Q: What is the target, and where does the binder sit?

A: It is a corrinoid adenosyltransferase from the Patescibacteria group, possibly a single domain of it. The site is mostly helical, with adjoining loops. The 69-residue minibinder meets it with two helices and the aspartate-rich loop between them.

Q: Here is the target sequence: MVIYTRRGDKGKTSLYDPQNKQDSPVAKDSARITAIGSVDELNSHLGLVTALLEDPETKIKVKEIQSNLLRIGSILAGSKLKFSSVKTKKLEREIDRIEGSLPPLANFVLPGGSLVAANLHVARSVSRRTEREVVRLSRFMPISSGVLKYLNRLSDYLFVAAREANFKVGVKDEPWTPVKK

And the starting binder: SSFRLTPRQRRFLQMLMRFFSDLMALAASGGGDDDDDDDDPITPEDVFEVFRNLVPIFLRYLRHSNEEQ

Computed backbone of the complex, before any changes:
């Protein structure tokens, strides 16, 4: 039995024990497979986004994110690859750049969304689920905090990128303005 | 028991094959090309390691899924 605490299998086996070998291969395999599947799904949505994007600079940035997601998937699969904090810092710089070019959110409501923005919002929703699945997997294996920070910041990037995509389209269409007064 | 995959198992295999295909393409194109980043590029050896790790996991998944019906 376990050396110290005599933790039974009653209820949740969420309590960890360094000597405990009772982690079910099924539960760990399921968590790992689910997390990798989420990363793959996210990457596929970003592939659709790159196919729809016309701006070459934004395409390059989204493709770089896709490469980073492949690295994350490999790490989740047990590869010894490292994940540099530079990747998160690059997302943060892009967020700051985009927000600096957008009007304050409260001042503008765009009733229609571009196809690019809609797909970026889907990708954002998937990225939030992906982060949850990676957190869940971290109960079964160590996962670099750099990976988790990146996924958290990625959802912020996708949000502002969707705003930017709508802003660019809204310039061509008559903006919806509330009738004041 | 049968060698035939359920629809769920088939979709899962297809996801794994896409992941491997994309990873091989990345490794072949320089493995992560950012000079500003101090991470080593992904190599074909890294892809082989990922494949080696995931195949047994998938096979165990298939066995347990079939037993649950």
């Amino acid at each position: 039995m376990v050396i110290y605490t005599r933790r039974g299998d009653k209820g949740k086996t969420s309590l960890y024990d360094p000597q405990n070998k009772q982690d079910s291969p099924v539960a760990k395999d399921s968590a790992r497979i689910t997390a990798i599947g989420s990363v793959d799904e996210l990457n596929s949505h970003l592939g659709l986004v790159t196919a729809l994007l016309e701006d070459p600079e934004t395409k390059i940035k989204v493709k770089e994110i896709q490469s980073n997601l492949l690295r994350i998937g490999s790490i989740l699969a047990g590869s010894k690859l490292k994940f540099s904090s530079v990747k998160t810092k690059k997302l943060e710089r892009e967020i700051d750049r985009i927000e600096g070019s957008l009007p304050p959110l409260a001042n503008f409501v765009l009733p229609g969304g571009s196809l690019v923005a809609a797909n970026l919002h889907v990708a954002r929703s998937v990225s939030r689920r992906t982060e949850r699945e990676v957190v869940r997997l971290s109960r079964f294996m160590p996962i670099s905090s750099g990976v988790l920070k990146y996924l958290n910041r990625l959802s912020d990037y996708l949000f502002v990128a969707a705003r930017e995509a709508n802003f660019k389209v809204g310039v061509k269409d008559e903006p919806w303005t509330p009738v004041k007064k | 028991s049968s060698f035939r995959l359920t629809p769920r198992q088939r979709r899962f295999l297809q996801m794994l094959m896409r992941f491997f295909s994309d990873l091989m393409a990345l490794a072949a194109s320089g493995g992560g090309d950012d000079d500003d980043d101090d991470d080593d590029p992904i190599t074909p050896e890294d892809v082989f390691e990922v494949f080696r790790n995931l195949v047994p996991i998938f096979l165990r998944y298939l066995r347990h899924s079939n037993e649950e019906q």

What kind of evidence is there?

A: Nothing here is measured; all structures and outcomes are computed predictions. Each mutant is built on, and compared with, the best design so far, called the template.

Q: Is the combination F12Y, M15F and L26F favourable for binding?

A: No, it is predicted to be unfavourable, so the starting binder remains the template. The new rings keep the old contacts: binder position 12 with target Ile33, 15 with target Gly37 and Asp40, and 26 with target Ser67 and Leu70. Binder Phe15 also reaches target Ile36, but binder Phe19 and Asp22 lose target Leu70. The added bulk may unseat the first helix.

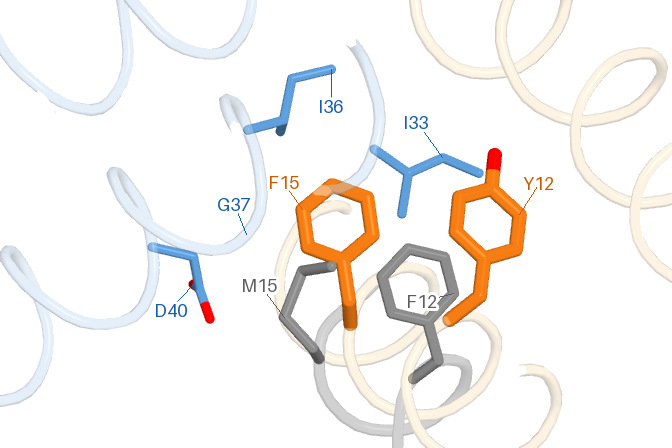
M15F and F12Y near target Ile33, Ile36, Gly37 and Asp40, with old side chains gray, new ones orange and target residues blue. Only one of the repeated predictions is pictured each time, with dashes for its possible hydrogen bonds; some don't hold up in repeat predictions, and the text doesn't count them.

Q: What happens to binding with L13K, M15A and H64L?

A: Predicted binding increases, and this mutant becomes the template. Binder Ala15 only grazes target Gly37 and Asp40, where methionine rested. Binder Leu64 keeps histidine's contact with target Val26 and adds target Pro25, a nonpolar pair suited to leucine. Binder Lys13, like the leucine before it, has no lasting contact. Elsewhere, binder Arg8 gains a hydrogen bond to target Ser30, and binder Leu16 reaches target Ile33. A small residue at 15 may let the helix settle, though no substitution is tested alone.

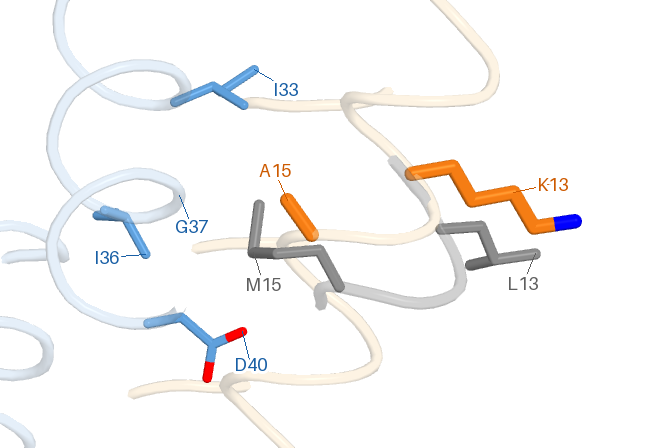
M15A and L13K, shown with target Ile33, Ile36, Gly37 and Asp40.

Q: Would a mutant with F19Y and I57V bind any differently from the template?

A: Yes, more weakly by prediction, so neither is kept. Binder Tyr19 retains phenylalanine's contacts and adds hydrogen bonds to target Ser74 and the backbone of target Leu70. Binder Val57 keeps target Asp29 but loses target Arg32 and Ile33. The new hydrogen bonds may not repay the cost of taking a hydroxyl out of water.

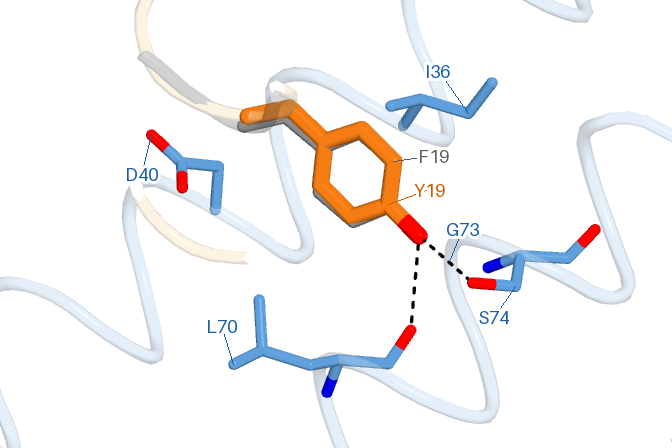
F19Y among target Ile36, Asp40, Leu70, Gly73 and Ser74.

Q: Is binding better after N53L and L62V, or not?

A: Better, the prediction says, and both enter the template. Binder position 53 trades a hydrogen bond to the backbone of target Ala77 for leucine lying against target Gly78. Glycine leaves the backbone exposed, which may offer leucine a close fit. Binder position 62 has no stable contact before or after, but could contribute indirectly.

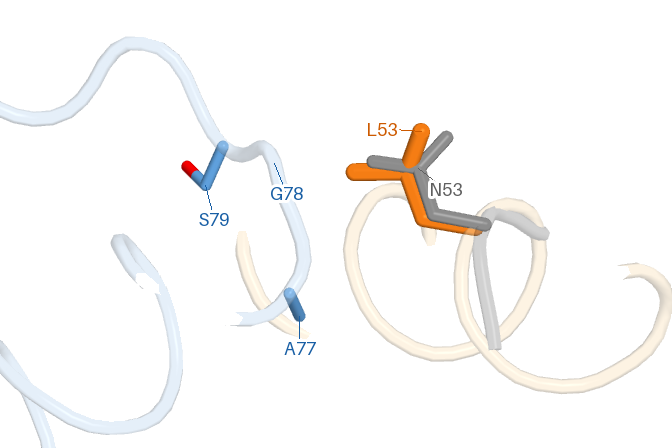
N53L beside target Ala77, Gly78 and Ser79.

Q: Are I57W, F58W and Y61K favourable together?

A: No, they are predicted to be highly unfavourable, and the template stays. Binder Trp57 loses target Arg32 and Ile33, and binder Trp58 loses phenylalanine's faint touch on target Ile33. Binder Tyr61 spanned target Val26, Asp29, Ser30 and Ile33, whereas lysine keeps only Ile33. The tryptophans may be too large, and lysine lacks a ring's broad face.

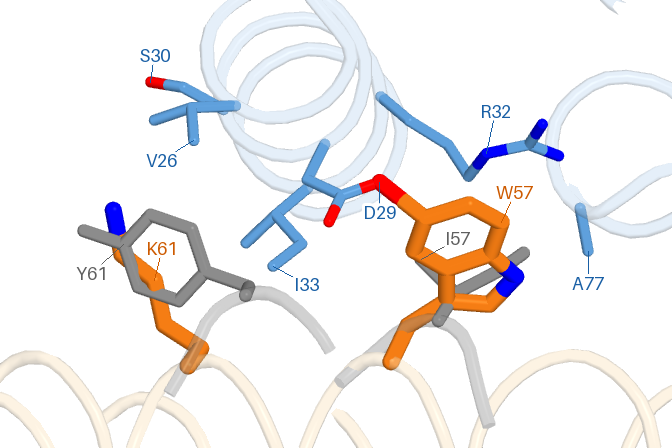
I57W and Y61K near target Val26, Asp29, Ser30, Arg32 and Ile33.

Q: What do D22F, D39W and S65I do to binding?

A: Predicted binding decreases sharply, and the mutant is dropped. It cannot be placed reliably on the target, so its contacts are unknown. In the template, binder Asp22 touches target Leu70, binder Ser65 brushes target Val26, and binder Asp39 forms a salt bridge with target Lys87 and a hydrogen bond to the backbone of target Ser84. Losing that anchoring carboxylate is one plausible cause.

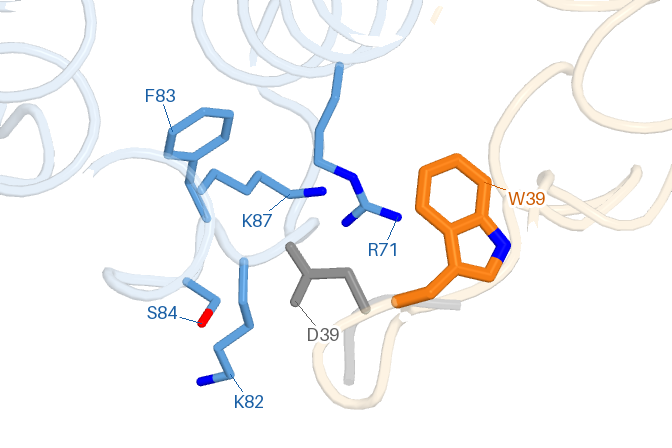
D39W with target Arg71, Lys82, Phe83, Ser84 and Lys87.

Q: Would D33E and E49R make the binder bind any differently?

A: No, essentially no differently in the prediction, so the template stands. Neither binder position holds a lasting contact before or after, which may be why even a charge reversal is tolerated.

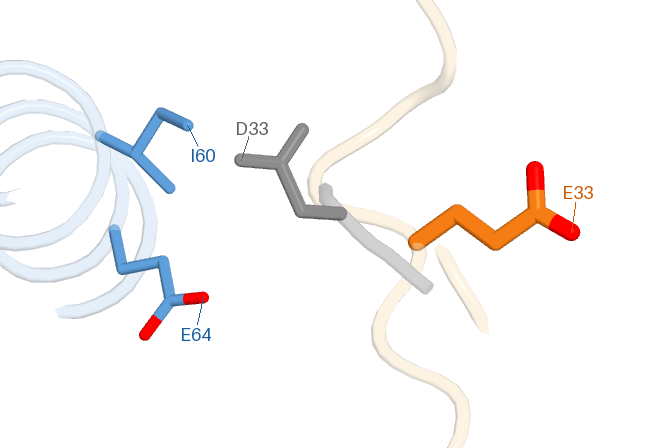
D33E, shown with target Ile60 and Glu64.

Q: Is binding better after D33F, D37S and Y61E?

A: No, it is predicted to be worse, and none is kept. Binder Ser37 touches target Val86 but gives up aspartate's salt bridge with target Lys87. Binder Glu61 loses tyrosine's contacts with target Val26 and Asp29, perhaps partly because that aspartate repels it. Binder position 33 still has no regular partner.

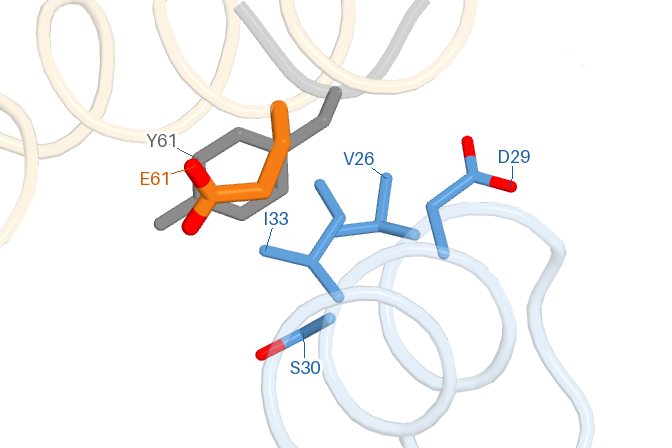
Y61E near target Val26, Asp29, Ser30 and Ile33.

Q: Is D22W with L53D a favourable change?

A: No, the prediction is strongly unfavourable, so the template holds. Binder Trp22 still touches target Leu70 and removes a negative charge beside target Asp40, which looks helpful. However, binder Asp53 leaves target Gly78 and only skims target Ala77, while binder Phe12, Leu16 and Phe19 part from target Ser30, Ile33 and Asp40 respectively. Bulk at 22 may displace the first helix, and charge may suit 53 poorly.

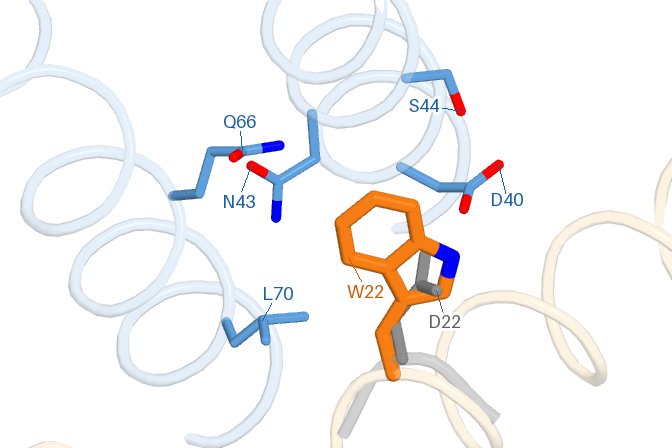
D22W among target Asp40, Asn43, Ser44, Gln66 and Leu70.

Q: How does binding respond to D39Y and I42S?

A: Modelled binding decreases greatly, and both are discarded. Binder Asp39 nestled against target Arg71, Lys82, Phe83 and Ser84 and paired with target Lys87, while binder Ile42 lay against target Arg71 and Leu81. Neither replacement steadily engages the target, and binder Asp37 loses its salt bridge too. The loop seems to lose both its charged and its nonpolar grip.

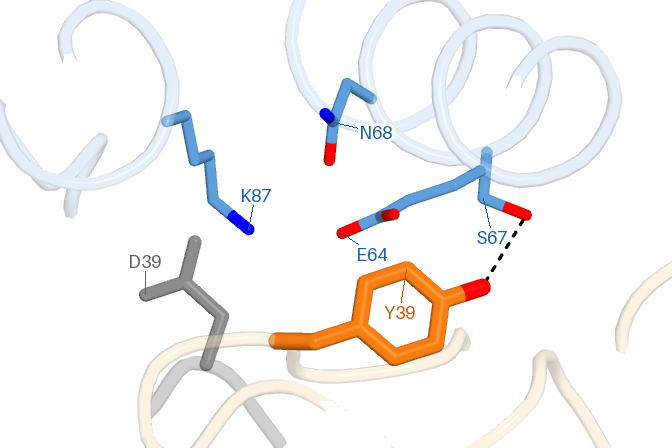
D39Y with target Glu64, Ser67, Asn68 and Lys87, the old binder overlaid on the new pose.

Q: Would a mutant carrying F19M, V50L and E68H bind differently?

A: Yes, it is expected to bind far more weakly, so the template remains. Binder Met19 keeps target Ile36 and Gly73 but loses target Asp40 and Leu70. Binder Leu50 meets target Ser74 as valine did, and binder His68 loses glutamate's contact with target Val26. A flexible methionine may fill the space less well than a flat ring, though the other substitutions could share the blame.

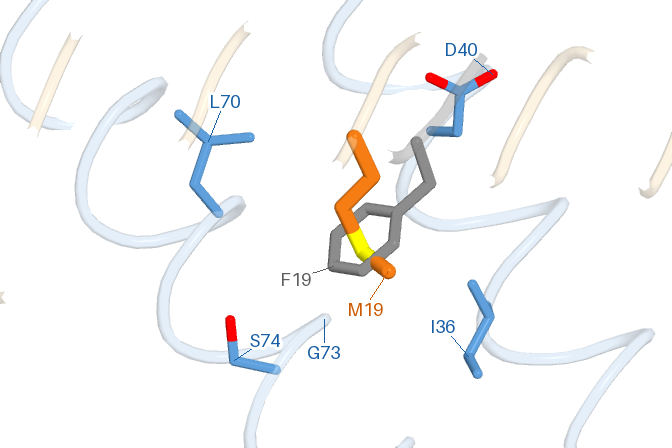
F19M among target Ile36, Asp40, Leu70, Gly73 and Ser74.

Q: After L16I and D22V, is binding better or not?

A: It is computed to be worse, and neither carries forward. Binder Ile16 keeps target Ile33 but loses target Ile36. Binder Val22 keeps target Leu70 and removes the like-charge pairing with target Asp40, again without a net benefit. Both new side chains branch next to the backbone, which may suit a helix poorly.

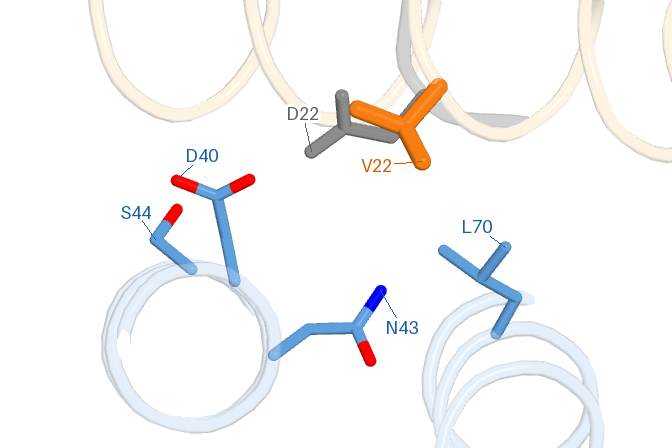
D22V near target Asp40, Asn43, Ser44 and Leu70.

Q: Are D35S and E68D favourable?

A: They are predicted to be neutral, neither helpful nor harmful, and the template is unchanged. Binder position 35 has no persistent partner either way. The shorter binder Asp68 only brushes target Val26, suggesting that glutamate's fuller contact matters little.

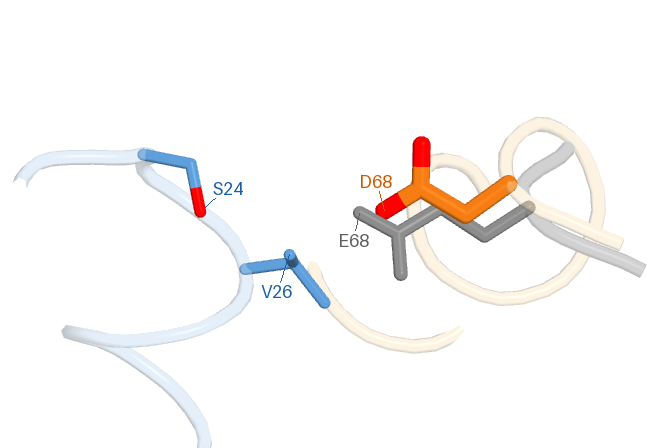
E68D beside target Ser24 and Val26.

Q: What happens to binding with D37W, I42W and S65Y?

A: Predicted binding falls steeply, and the mutant is set aside. No trustworthy placement emerges, so new contacts cannot explain it. Tryptophan cannot reproduce binder Asp37's salt bridge with target Lys87, and may not fit where binder Ile42 meets target Arg71 and Leu81.

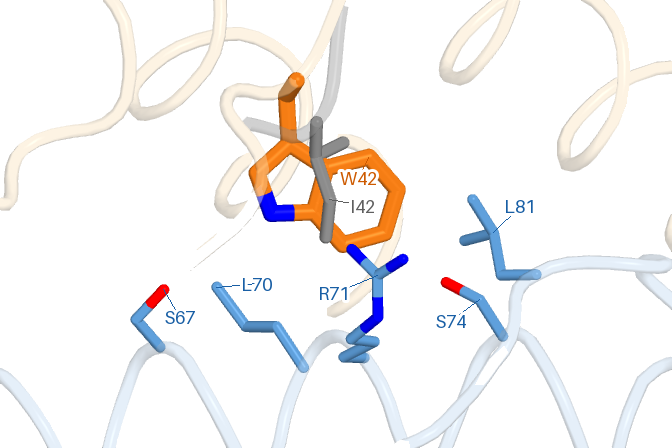
I42W with target Ser67, Leu70, Arg71, Ser74 and Leu81.

Q: Would a mutant with L26K and D39Y bind any differently from the template?

A: Yes, more weakly by prediction, and neither is kept. Binder Lys26 stays against target Leu70 and now hydrogen-bonds to target Ser67. Binder Tyr39 again loses all of aspartate's contacts, and binder Asp37 parts from target Lys87. A new salt bridge from binder Asp40 to target Arg71 apparently cannot compensate.

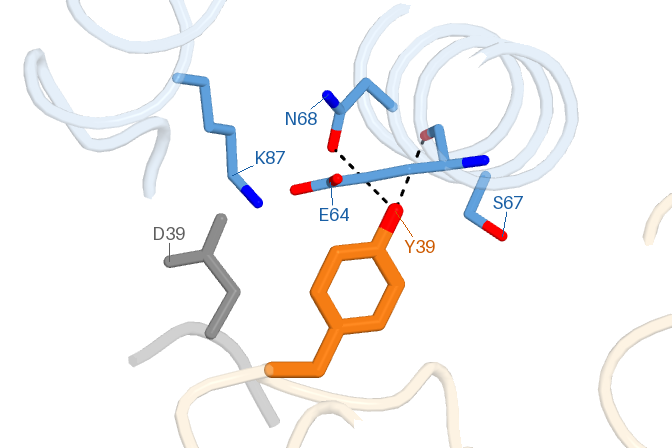
D39Y with target Glu64, Ser67, Asn68 and Lys87, the old binder superimposed on the new pose.

Q: Is binding better after D46E and I57V?

A: Not better; it is predicted to be about the same, and the template stays. The longer binder Glu46 hydrogen-bonds to target Ser79 and meets target Leu81 more fully. Binder Val57 this time retains target Asp29, Arg32 and Ile33. That hints that F19Y drove the earlier loss, unless D46E masks a cost here.

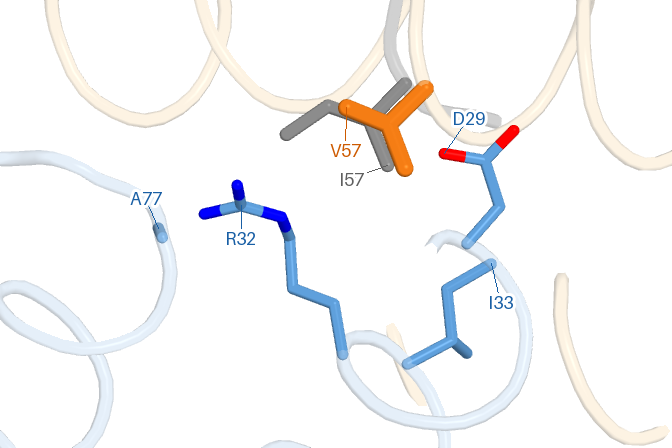
I57V near target Asp29, Arg32, Ile33 and Ala77.

Q: Which design is best overall?

A: The template carrying L13K, M15A, N53L, L62V and H64L. It is predicted to bind better than the start, with a confidently modelled interface.

Its sequence is: SSFRLTPRQRRFKQALMRFFSDLMALAASGGGDDDDDDDDPITPEDVFEVFRLLVPIFLRYVRLSNEEQ

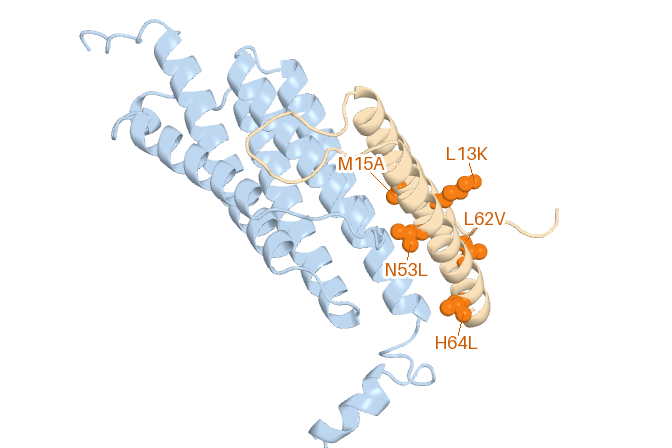
The whole final complex, with the target pale blue, the binder pale orange and side chains that differ from the start as orange spheres.

Q: What does this target want from a binder?

A: Substitutions come in groups, so individual preferences are inferences. On the binder's first helix, the predictions favour Phe19 between target Ile36 and Leu70, flanked by the binder's nonpolar Phe12, Leu16, Leu23 and Leu26, with a small residue at 15. On its second helix, they favour Leu53 at target Gly78, a modest aliphatic residue at 57, Tyr61 across target Val26 and Ile33, and Leu64 at target Pro25. In its loop, they favour Asp37 and Asp39 facing target Lys87, and Ile42 against target Leu81.

They disfavour mutants with large aromatics at those loop anchors or binder position 57, charge at binder positions 53 or 61, or hydrophobic replacements for binder Asp22, despite its acidic neighbour on the target.